# Pairing a minibinder with a β-barrel strand

An arginine stood at the head of a β-strand in the target, just after a proline, offering a binder both a backbone to pair with and a positive charge. The target was a TonB-dependent receptor-like beta-barrel domain-containing protein from Acidobacteriota, possibly just one domain of it. Every structure and binding outcome described here came from computation, not experiment.

Target sequence: MPFGRNRKVVNSGALSYIVGGFKTSGVYTFASGRPFTVSSGGSIASTLDVFGAVAATPNRIGTPTIVGNVDCWYYVAKNSSCAALQPNLTDAYQLQNPGFLGNVGRNTLRGPHTNVLDFALMRDFPIGESLGMQFRWEVFNLTNTVQFGQPSNNFSSSSAGKITSLAGDPRVMQFALRLAF

Starting minibinder, 63 residues: GEIEFHAIQEDRPLYDPDAPHPSHRLSQVNTLDIRIFIDGQLIIRYIRIIDEDGEVTEELELN

The two are predicted to dock like this:
Amino acid sequence: MPFGRNRKVVNSGALSYIVGGFKTSGVYTFASGRPFTVSSGGSIASTLDVFGAVAATPNRIGTPTIVGNVDCWYYVAKNSSCAALQPNLTDAYQLQNPGFLGNVGRNTLRGPHTNVLDFALMRDFPIGESLGMQFRWEVFNLTNTVQFGQPSNNFSSSSAGKITSLAGDPRVMQFALRLAF
Amino acid sequence: GEIEFHAIQEDRPLYDPDAPHPSHRLSQVNTLDIRIFIDGQLIIRYIRIIDEDGEVTEELELN
């Protein structure tokens, strides 16, 4: 019986138009938040898997809350930013019995969504018989959207729920001018 | 013959885990990278970096 699944929702499309001798194109990429598994830290090796280790998982004792803040993506009382942002919440997780896996499922929470728009503009300029010029402007991440990485999944850490990394690049603009003769 | 001019500009969001929110902590570290090619050979490269304090670093490479 499958208890969890990796869901990949990546939608991207390319759109190109020719307007007044200018060529334009765009790529829009949307990705739903990547799933992740809450862990309790460490691994369970010798009793469950002789050739490998599995990440230790906690027990779920309540309904997890997505706070959606980069300092507290999901509520964990040990994370002081979570406690400050949501002082009336309580933990949804509790340490499992030593040597056992807890009852939390795989991939039950999701990280932040991403939205990226890329854009390009180009045009050829014939200049007389012997000189050609090409202009190109390319913008990656036109809206300069921050592409957040995954939140820390170790619920027993004071850093649990923090996002401290980026998953992608900021806006990059490229201009090109080519002369051929 | 062929002459190409390329300019690349990168905005860099800065993330500081000790700041309250990344969007409030983002400052523009501006990188400008200009390259000039003649017949496919890079002959000039100019790099300018403006850090979050407004300090400028510049490098020029001639080949």
């Amino acid at each position: 019986m499958p208890f969890g699944r990796n869901r990949k929702v990546v939608n991207s499309g390319a759109l190109s138009y020719i307007v007044g001798g200018f060529k334009t194109s765009g790529v829009y990429t949307f990705a739903s938040g990547r799933p992740f598994t809450v862990s309790s830290g460490g691994s369970i090796a010798s009793t469950l898997d002789v050739f490998g280790a599995v990440a230790a998982t906690p027990n779920r004792i309540g309904t997890p809350t997505i706070v959606g803040n980069v300092d507290c993506w999901y509520y964990v009382a040990k994370n002081s930013s979570c406690a400050a942002l949501q002082p009336n919440l309580t933990d949804a997780y509790q340490l499992q019995n030593p040597g056992f896996l807890g009852n939390v499922g795989r991939n039950t929470l999701r990280g932040p969504h991403t939205n990226v728009l890329d854009f390009a503009l180009m045009r050829d300029f014939p200049i007389g018989e012997s000189l050609g010029m090409q202009f190109r402007w390319e913008v990656f991440n036109l809206t300069n959207t921050v592409q957040f990485g995954q939140p820390s999944n170790n619920f027993s850490s004071s850093s649990a729920g923090k996002i401290t990394s980026l998953a992608g690049d900021p806006r990059v603009m490229q201009f090109a001018l080519r002369l051929a003769f | 013959g062929e002459i190409e001019f390329h300019a690349i500009q990168e905005d860099r969001p800065l993330y500081d885990p000790d700041a309250p929110h990344p969007s409030h902590r983002l400052s523009q570290v501006n990188t400008l990278d200009i390259r000039i090619f003649i017949d496919g050979q890079l002959i000039i490269r100019y790099i300018r970096i403006i850090d979050e304090d407004g300090e400028v670093t510049e490098e020029l490479e001639l080949n």

The binder's first strand ran antiparallel to the target strand from that arginine, Arg171, to Phe181. Binder Gly1, Ile3, Phe5, Ala7, Gln9 and Asp11 made backbone hydrogen bonds with target Phe181, Leu179, Leu177, Phe175, Met173 and Arg171, respectively. Each variant carried one or more swaps and was compared with the incumbent, the best design up to that point.

## 1. Y15S

In silico, the Y15S variant's affinity was on par with the starting design's. Binder Tyr15, at the end of the first strand, had rested against target Ile163 and Thr164 and hydrogen-bonded to the Ile163 backbone. The much smaller serine made no lasting contact, which suggested that the ring contributed little at this stage. Tyr15 stayed.

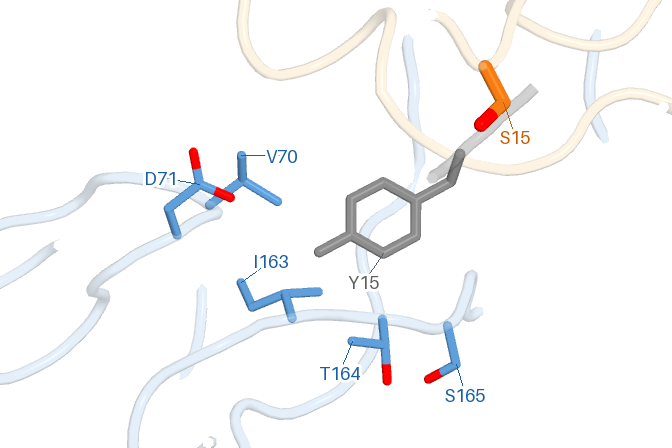
Y15S near target Ile163, Thr164 and Ser165, with the old side chain gray, the new one orange and target residues blue. In every panel, a dashed line is a polar contact in that particular model; the description keeps to bonds found in a majority of the models.

## 2. I47V+D53N

One would expect the I47V+D53N variant to bind more tightly than the incumbent. Neither binder position, 47 in the third strand or 53 in a loop, touched the target steadily before or after. Elsewhere, binder Phe5, Asp11 and Arg12 gained packing with target Phe175, Arg171 and Pro170, respectively. The effect was presumably indirect and could not be assigned to either swap alone. Both were carried forward.

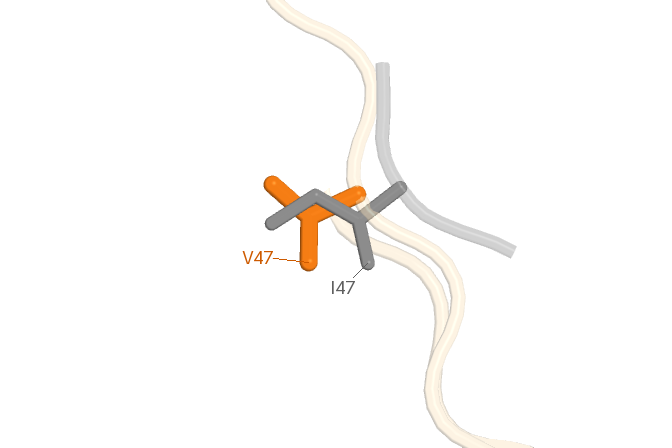
I47V, with no target residue close enough to be drawn.

## 3. D33E

With D33E, the binder was predicted to bind better. Position 33, in its second strand, made no stable target contact as either aspartate or the longer glutamate. However, binder Ala7 now leaned on target Phe175, and Tyr15 gained contact with target Phe148 and a hydrogen bond to the Ile163 backbone, while binder Pro22 left target Val70. The contacts did not reveal how the swap caused these shifts. This variant became the incumbent.

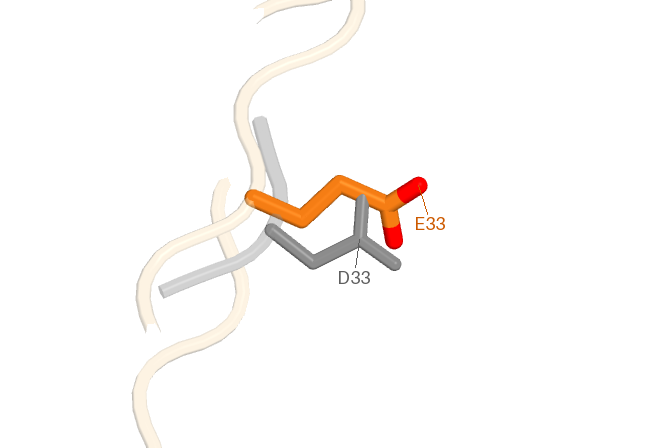
D33E, with no target residue within drawing range.

## 4. L26I

The L26I variant's computed affinity declined relative to the incumbent's. Binder Leu26, in the second strand, lay against target Val146, and so did isoleucine, leaving the contacts no explanation to offer. Isoleucine branches closer to the backbone and may have fitted less comfortably. Leu26 was retained.

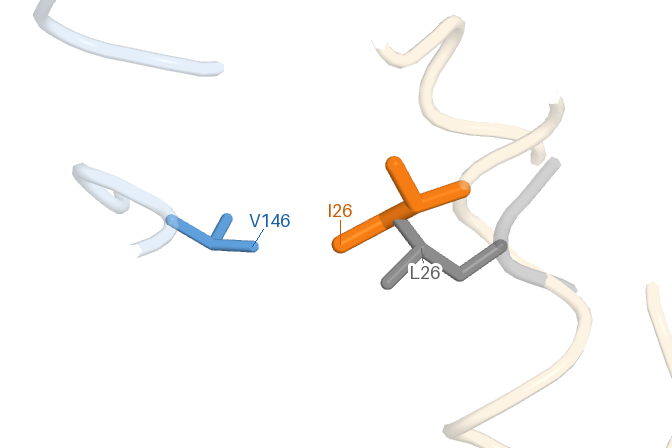
L26I beside target Val146.

## 5. E10L

The E10L variant would be expected to bind far more weakly than the incumbent. Binder Glu10, in the first strand, had reached both target Pro170 and Val172, whereas leucine touched only Val172. Binder Pro13 and Tyr15 also lost hold of target Leu166. Despite the nonpolar neighbors, glutamate's longer, unbranched stem seemed better suited to this spot. The swap was dropped.

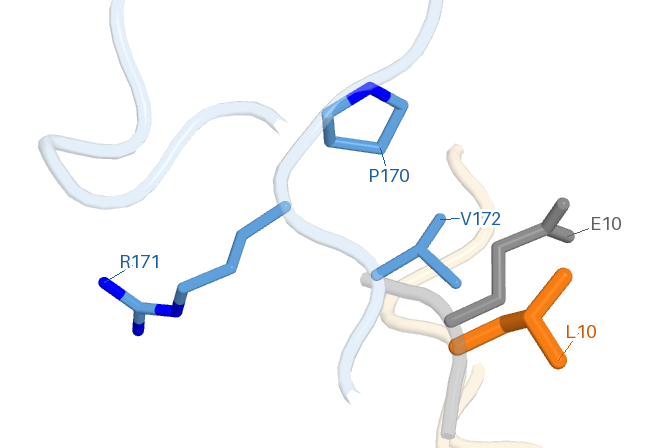
E10L with target Pro170, Arg171 and Val172.

## 6. E2Y+Y15Q

With E2Y+Y15Q, binding was predicted to be far worse, and the binder could no longer be placed reliably on the target. Binder Glu2 had lain along target Arg178 and formed a salt bridge with it, which neutral tyrosine cannot do. Binder Tyr15 had contacted target Phe148, Thr164, Leu166 and the Ile163 backbone. The earlier tolerance of serine at 15 cast some suspicion on E2Y, but that was a different side chain in a different background, so neither swap could be singled out. Both were discarded.

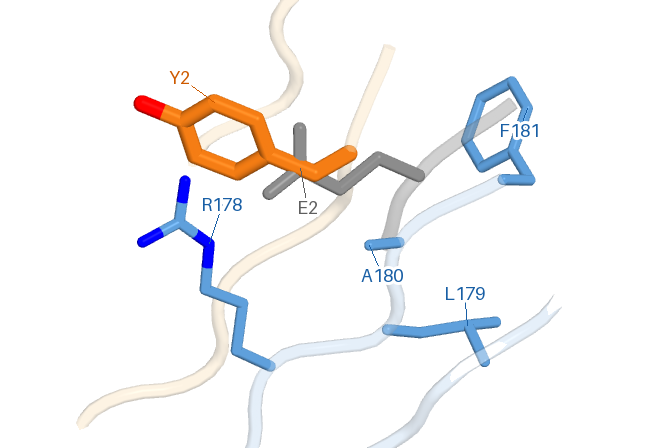
E2Y near target Arg178, Leu179, Ala180 and Phe181.

## 7. A7F

In silico, the A7F variant's affinity fell far below the incumbent's. Like alanine, phenylalanine at binder position 7 kept the backbone hydrogen bond and packing with target Phe175. Binder His6 gained contact with target Ala176, while binder Pro13 lost target Leu166. These modest changes hardly accounted for so large a drop, though a bulky ring midway along the paired strands may have crowded them. Ala7 stayed.

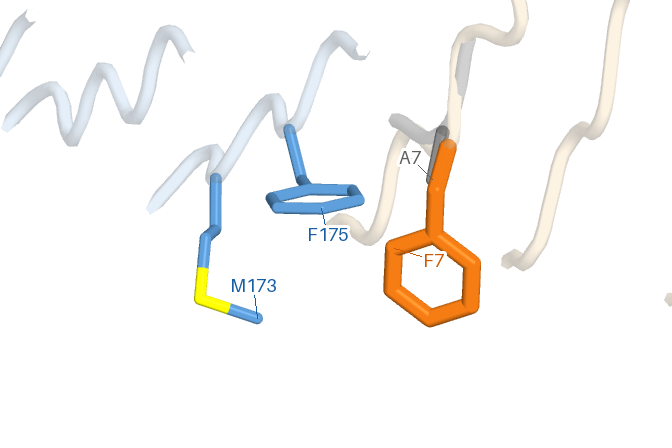
A7F alongside target Met173 and Phe175.

## 8. I3V+E10D

One would expect the I3V+E10D variant to bind more weakly than the incumbent. Both swaps shortened a side chain in the binder's first strand. Val3 kept the backbone bond to target Leu179 but lost isoleucine's packing with Leu179 and Phe181. Asp10 only grazed target Pro170, Arg171 and Val172.

Binder Pro13 also left target Leu166 and Pro170, and Tyr15 lost its bond to target Ile163. New contacts from binder Leu26 to target Phe148 and Leu166, and from binder Gln28 to Pro170, apparently did not compensate. This variant alone could not apportion the loss, and neither swap was kept.

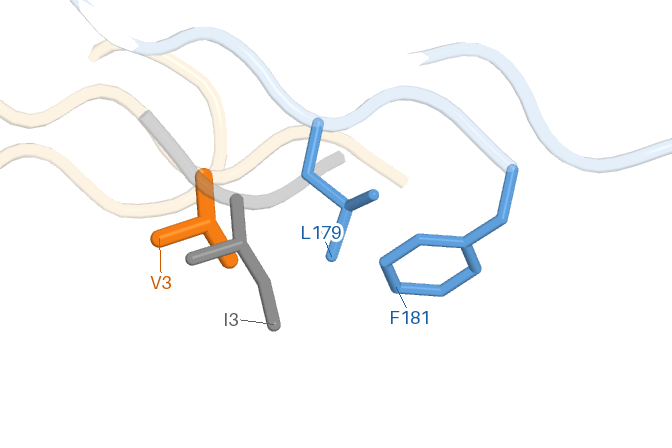
I3V next to target Leu179 and Phe181.

## 9. F5Y

With F5Y, the binder was predicted to bind worse. Like Phe5, tyrosine sat against target Phe175 and hydrogen-bonded through its backbone to Leu177. Farther along, binder Arg12 lost target Pro170, and Tyr15 lost its bond to the target Ile163 backbone. The added hydroxyl may have been poorly suited to such hydrophobic surroundings. Phe5 remained.

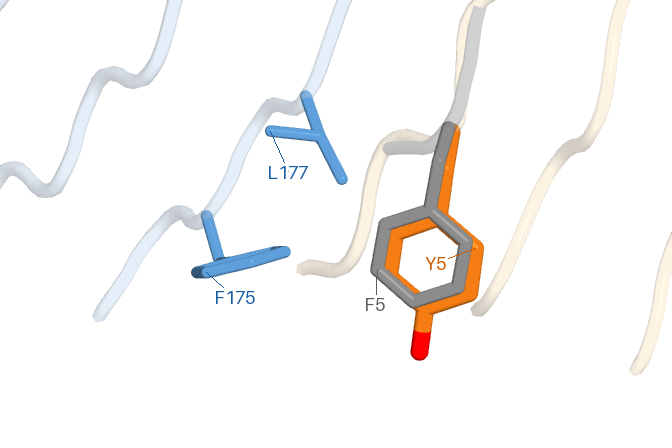
F5Y with target Phe175 and Leu177.

## 10. E10D

The modelled affinity of the E10D variant declined relative to the incumbent's. Binder Asp10 held target Val172 but not Pro170. Binder Tyr15 lost target Phe148, Leu166 and its bond to Ile163, although binder Leu26 picked up Leu166.

Aspartate preserved the charge and leucine had removed it, yet both lost Pro170, suggesting that glutamate's reach mattered. E10D could therefore have accounted for the decline of I3V+E10D, leaving the cost of valine unresolved. Glu10 stayed.

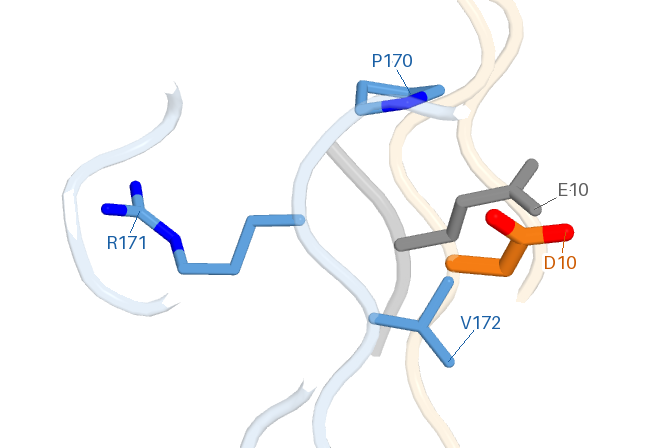
E10D beside target Pro170, Arg171 and Val172.

## 11. R12K

The R12K variant would be expected to bind more weakly than the incumbent. At this position in the binder's first strand, lysine kept arginine's charge and its contact with target Pro170, but neighboring binder Glu10 slipped off that proline. Arginine's broader tip may have helped organize this corner of the interface. The swap was set aside.

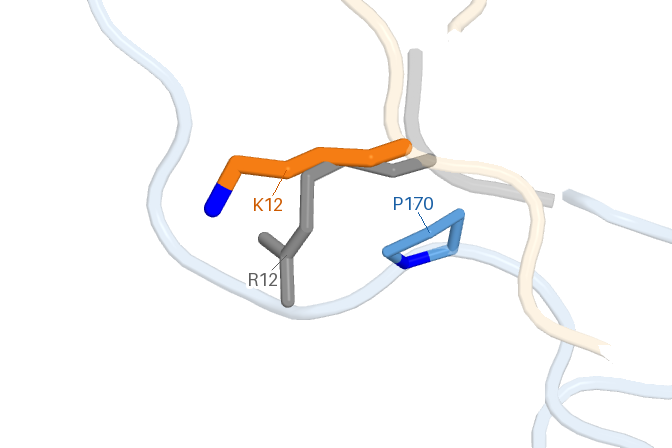
R12K against target Pro170.

## 12. D11E

With D11E, predicted binding was worse. Binder Glu11 preserved both the backbone hydrogen bond and the salt bridge that Asp11 made with target Arg171, so the contacts did not explain the result. Possibly the longer, more flexible side chain cost more to hold in place. Asp11 was retained.

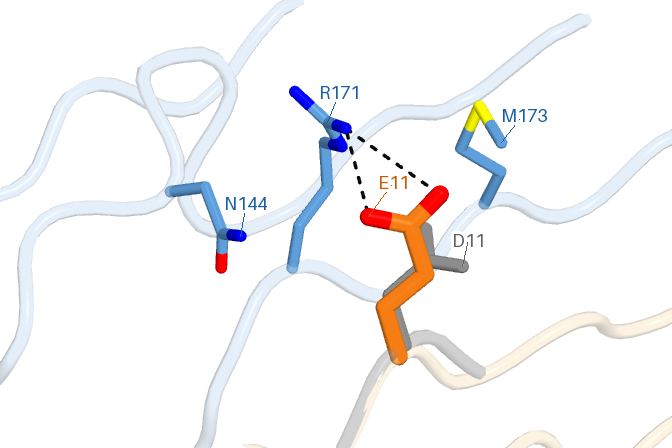
D11E among target Asn144, Arg171 and Met173.

## 13. P13H

In silico, the P13H variant's affinity improved over the incumbent's. Binder Pro13, late in the first strand, had rested on target Leu166 and Pro170. Histidine turned to a different loop, hydrogen-bonding to both the backbone and side chain of target Asn144 and packing against Val146. Binder Gln28 gained a hydrogen bond to Asn144 as well.

Binder Ala7 lost its packing with target Phe175, and Tyr15 its bond to target Ile163. The new polar contacts, which proline's side chain cannot make, probably outweighed those losses. This variant became the incumbent.

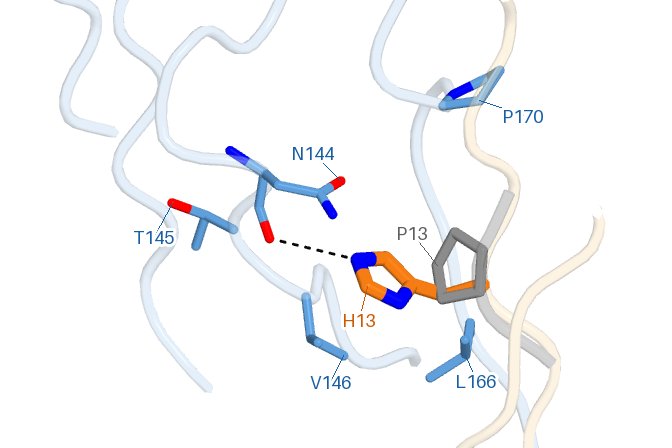
P13H with target Asn144, Thr145, Val146, Leu166 and Pro170.

## 14. I3Y

One would expect the I3Y variant to bind about as tightly as the incumbent. Binder Tyr3 kept the backbone bond to target Leu179 and the packing with Phe181, and added side-chain contact with Leu179. This end of the strand seemed to have room for a ring without rewarding it. Ile3 stayed.

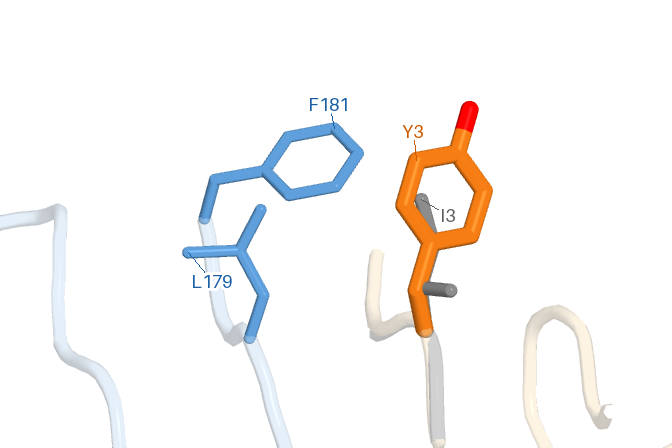
I3Y beside target Leu179 and Phe181.

## 15. E4R

With E4R, the binder was predicted to bind about equally well. Binder Arg4 still lay along target Arg178, but the charge reversal removed Glu4's salt bridge. Binder Glu2 gained packing with Arg178 and may have cushioned the loss. The incumbent was unchanged.

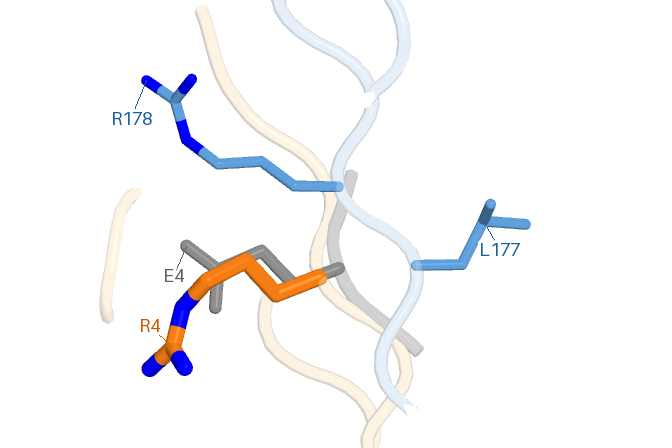
E4R near target Leu177 and Arg178.

## The final design

The best design carried P13H+D33E+I47V+D53N. It had a confidently modelled interface and was predicted to bind far better than the starting design.

Final sequence: GEIEFHAIQEDRHLYDPDAPHPSHRLSQVNTLEIRIFIDGQLIIRYVRIIDENGEVTEELELN

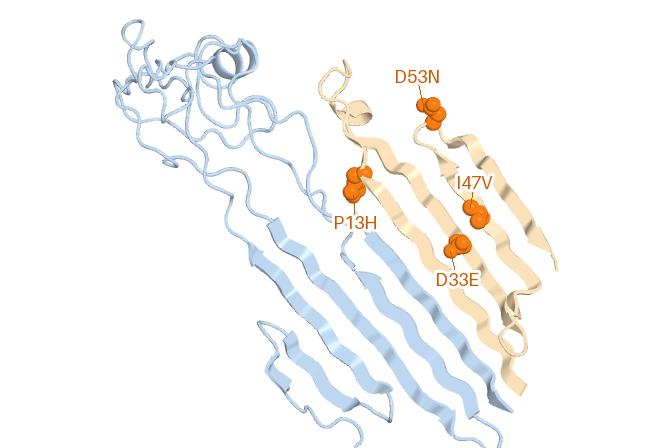
The whole final complex, with the target pale blue, the binder pale orange and side chains that differ from the start as orange spheres.

## What this target wants from a binder

The predictions favored a binder strand paired along target Arg171 to Phe181, with phenylalanine at binder position 5 and a small alanine at 7, both facing target Phe175. Position 3 accepted isoleucine or tyrosine. Around target Pro170 and Arg171, they favored binder Glu10, Asp11 and Arg12, each of which outperformed even its closest chemical relative.

Beside that strand, they favored histidine at binder position 13, joining Gln28 in hydrogen bonding to target Asn144, and leucine at 26 against target Val146. Binder Glu33 and the Val47 and Asn53 pair helped without any steady contact of their own.

The computed outcomes argued most strongly against a bulky ring at 7, leucine at 10 and the E2Y+Y15Q combination, and also against a hydroxyl on the ring at 5. Binder Tyr15 and Glu4 were each replaceable in the background tested, but keeping an acid near target Arg178, as Glu2 provided, remained the cautious choice.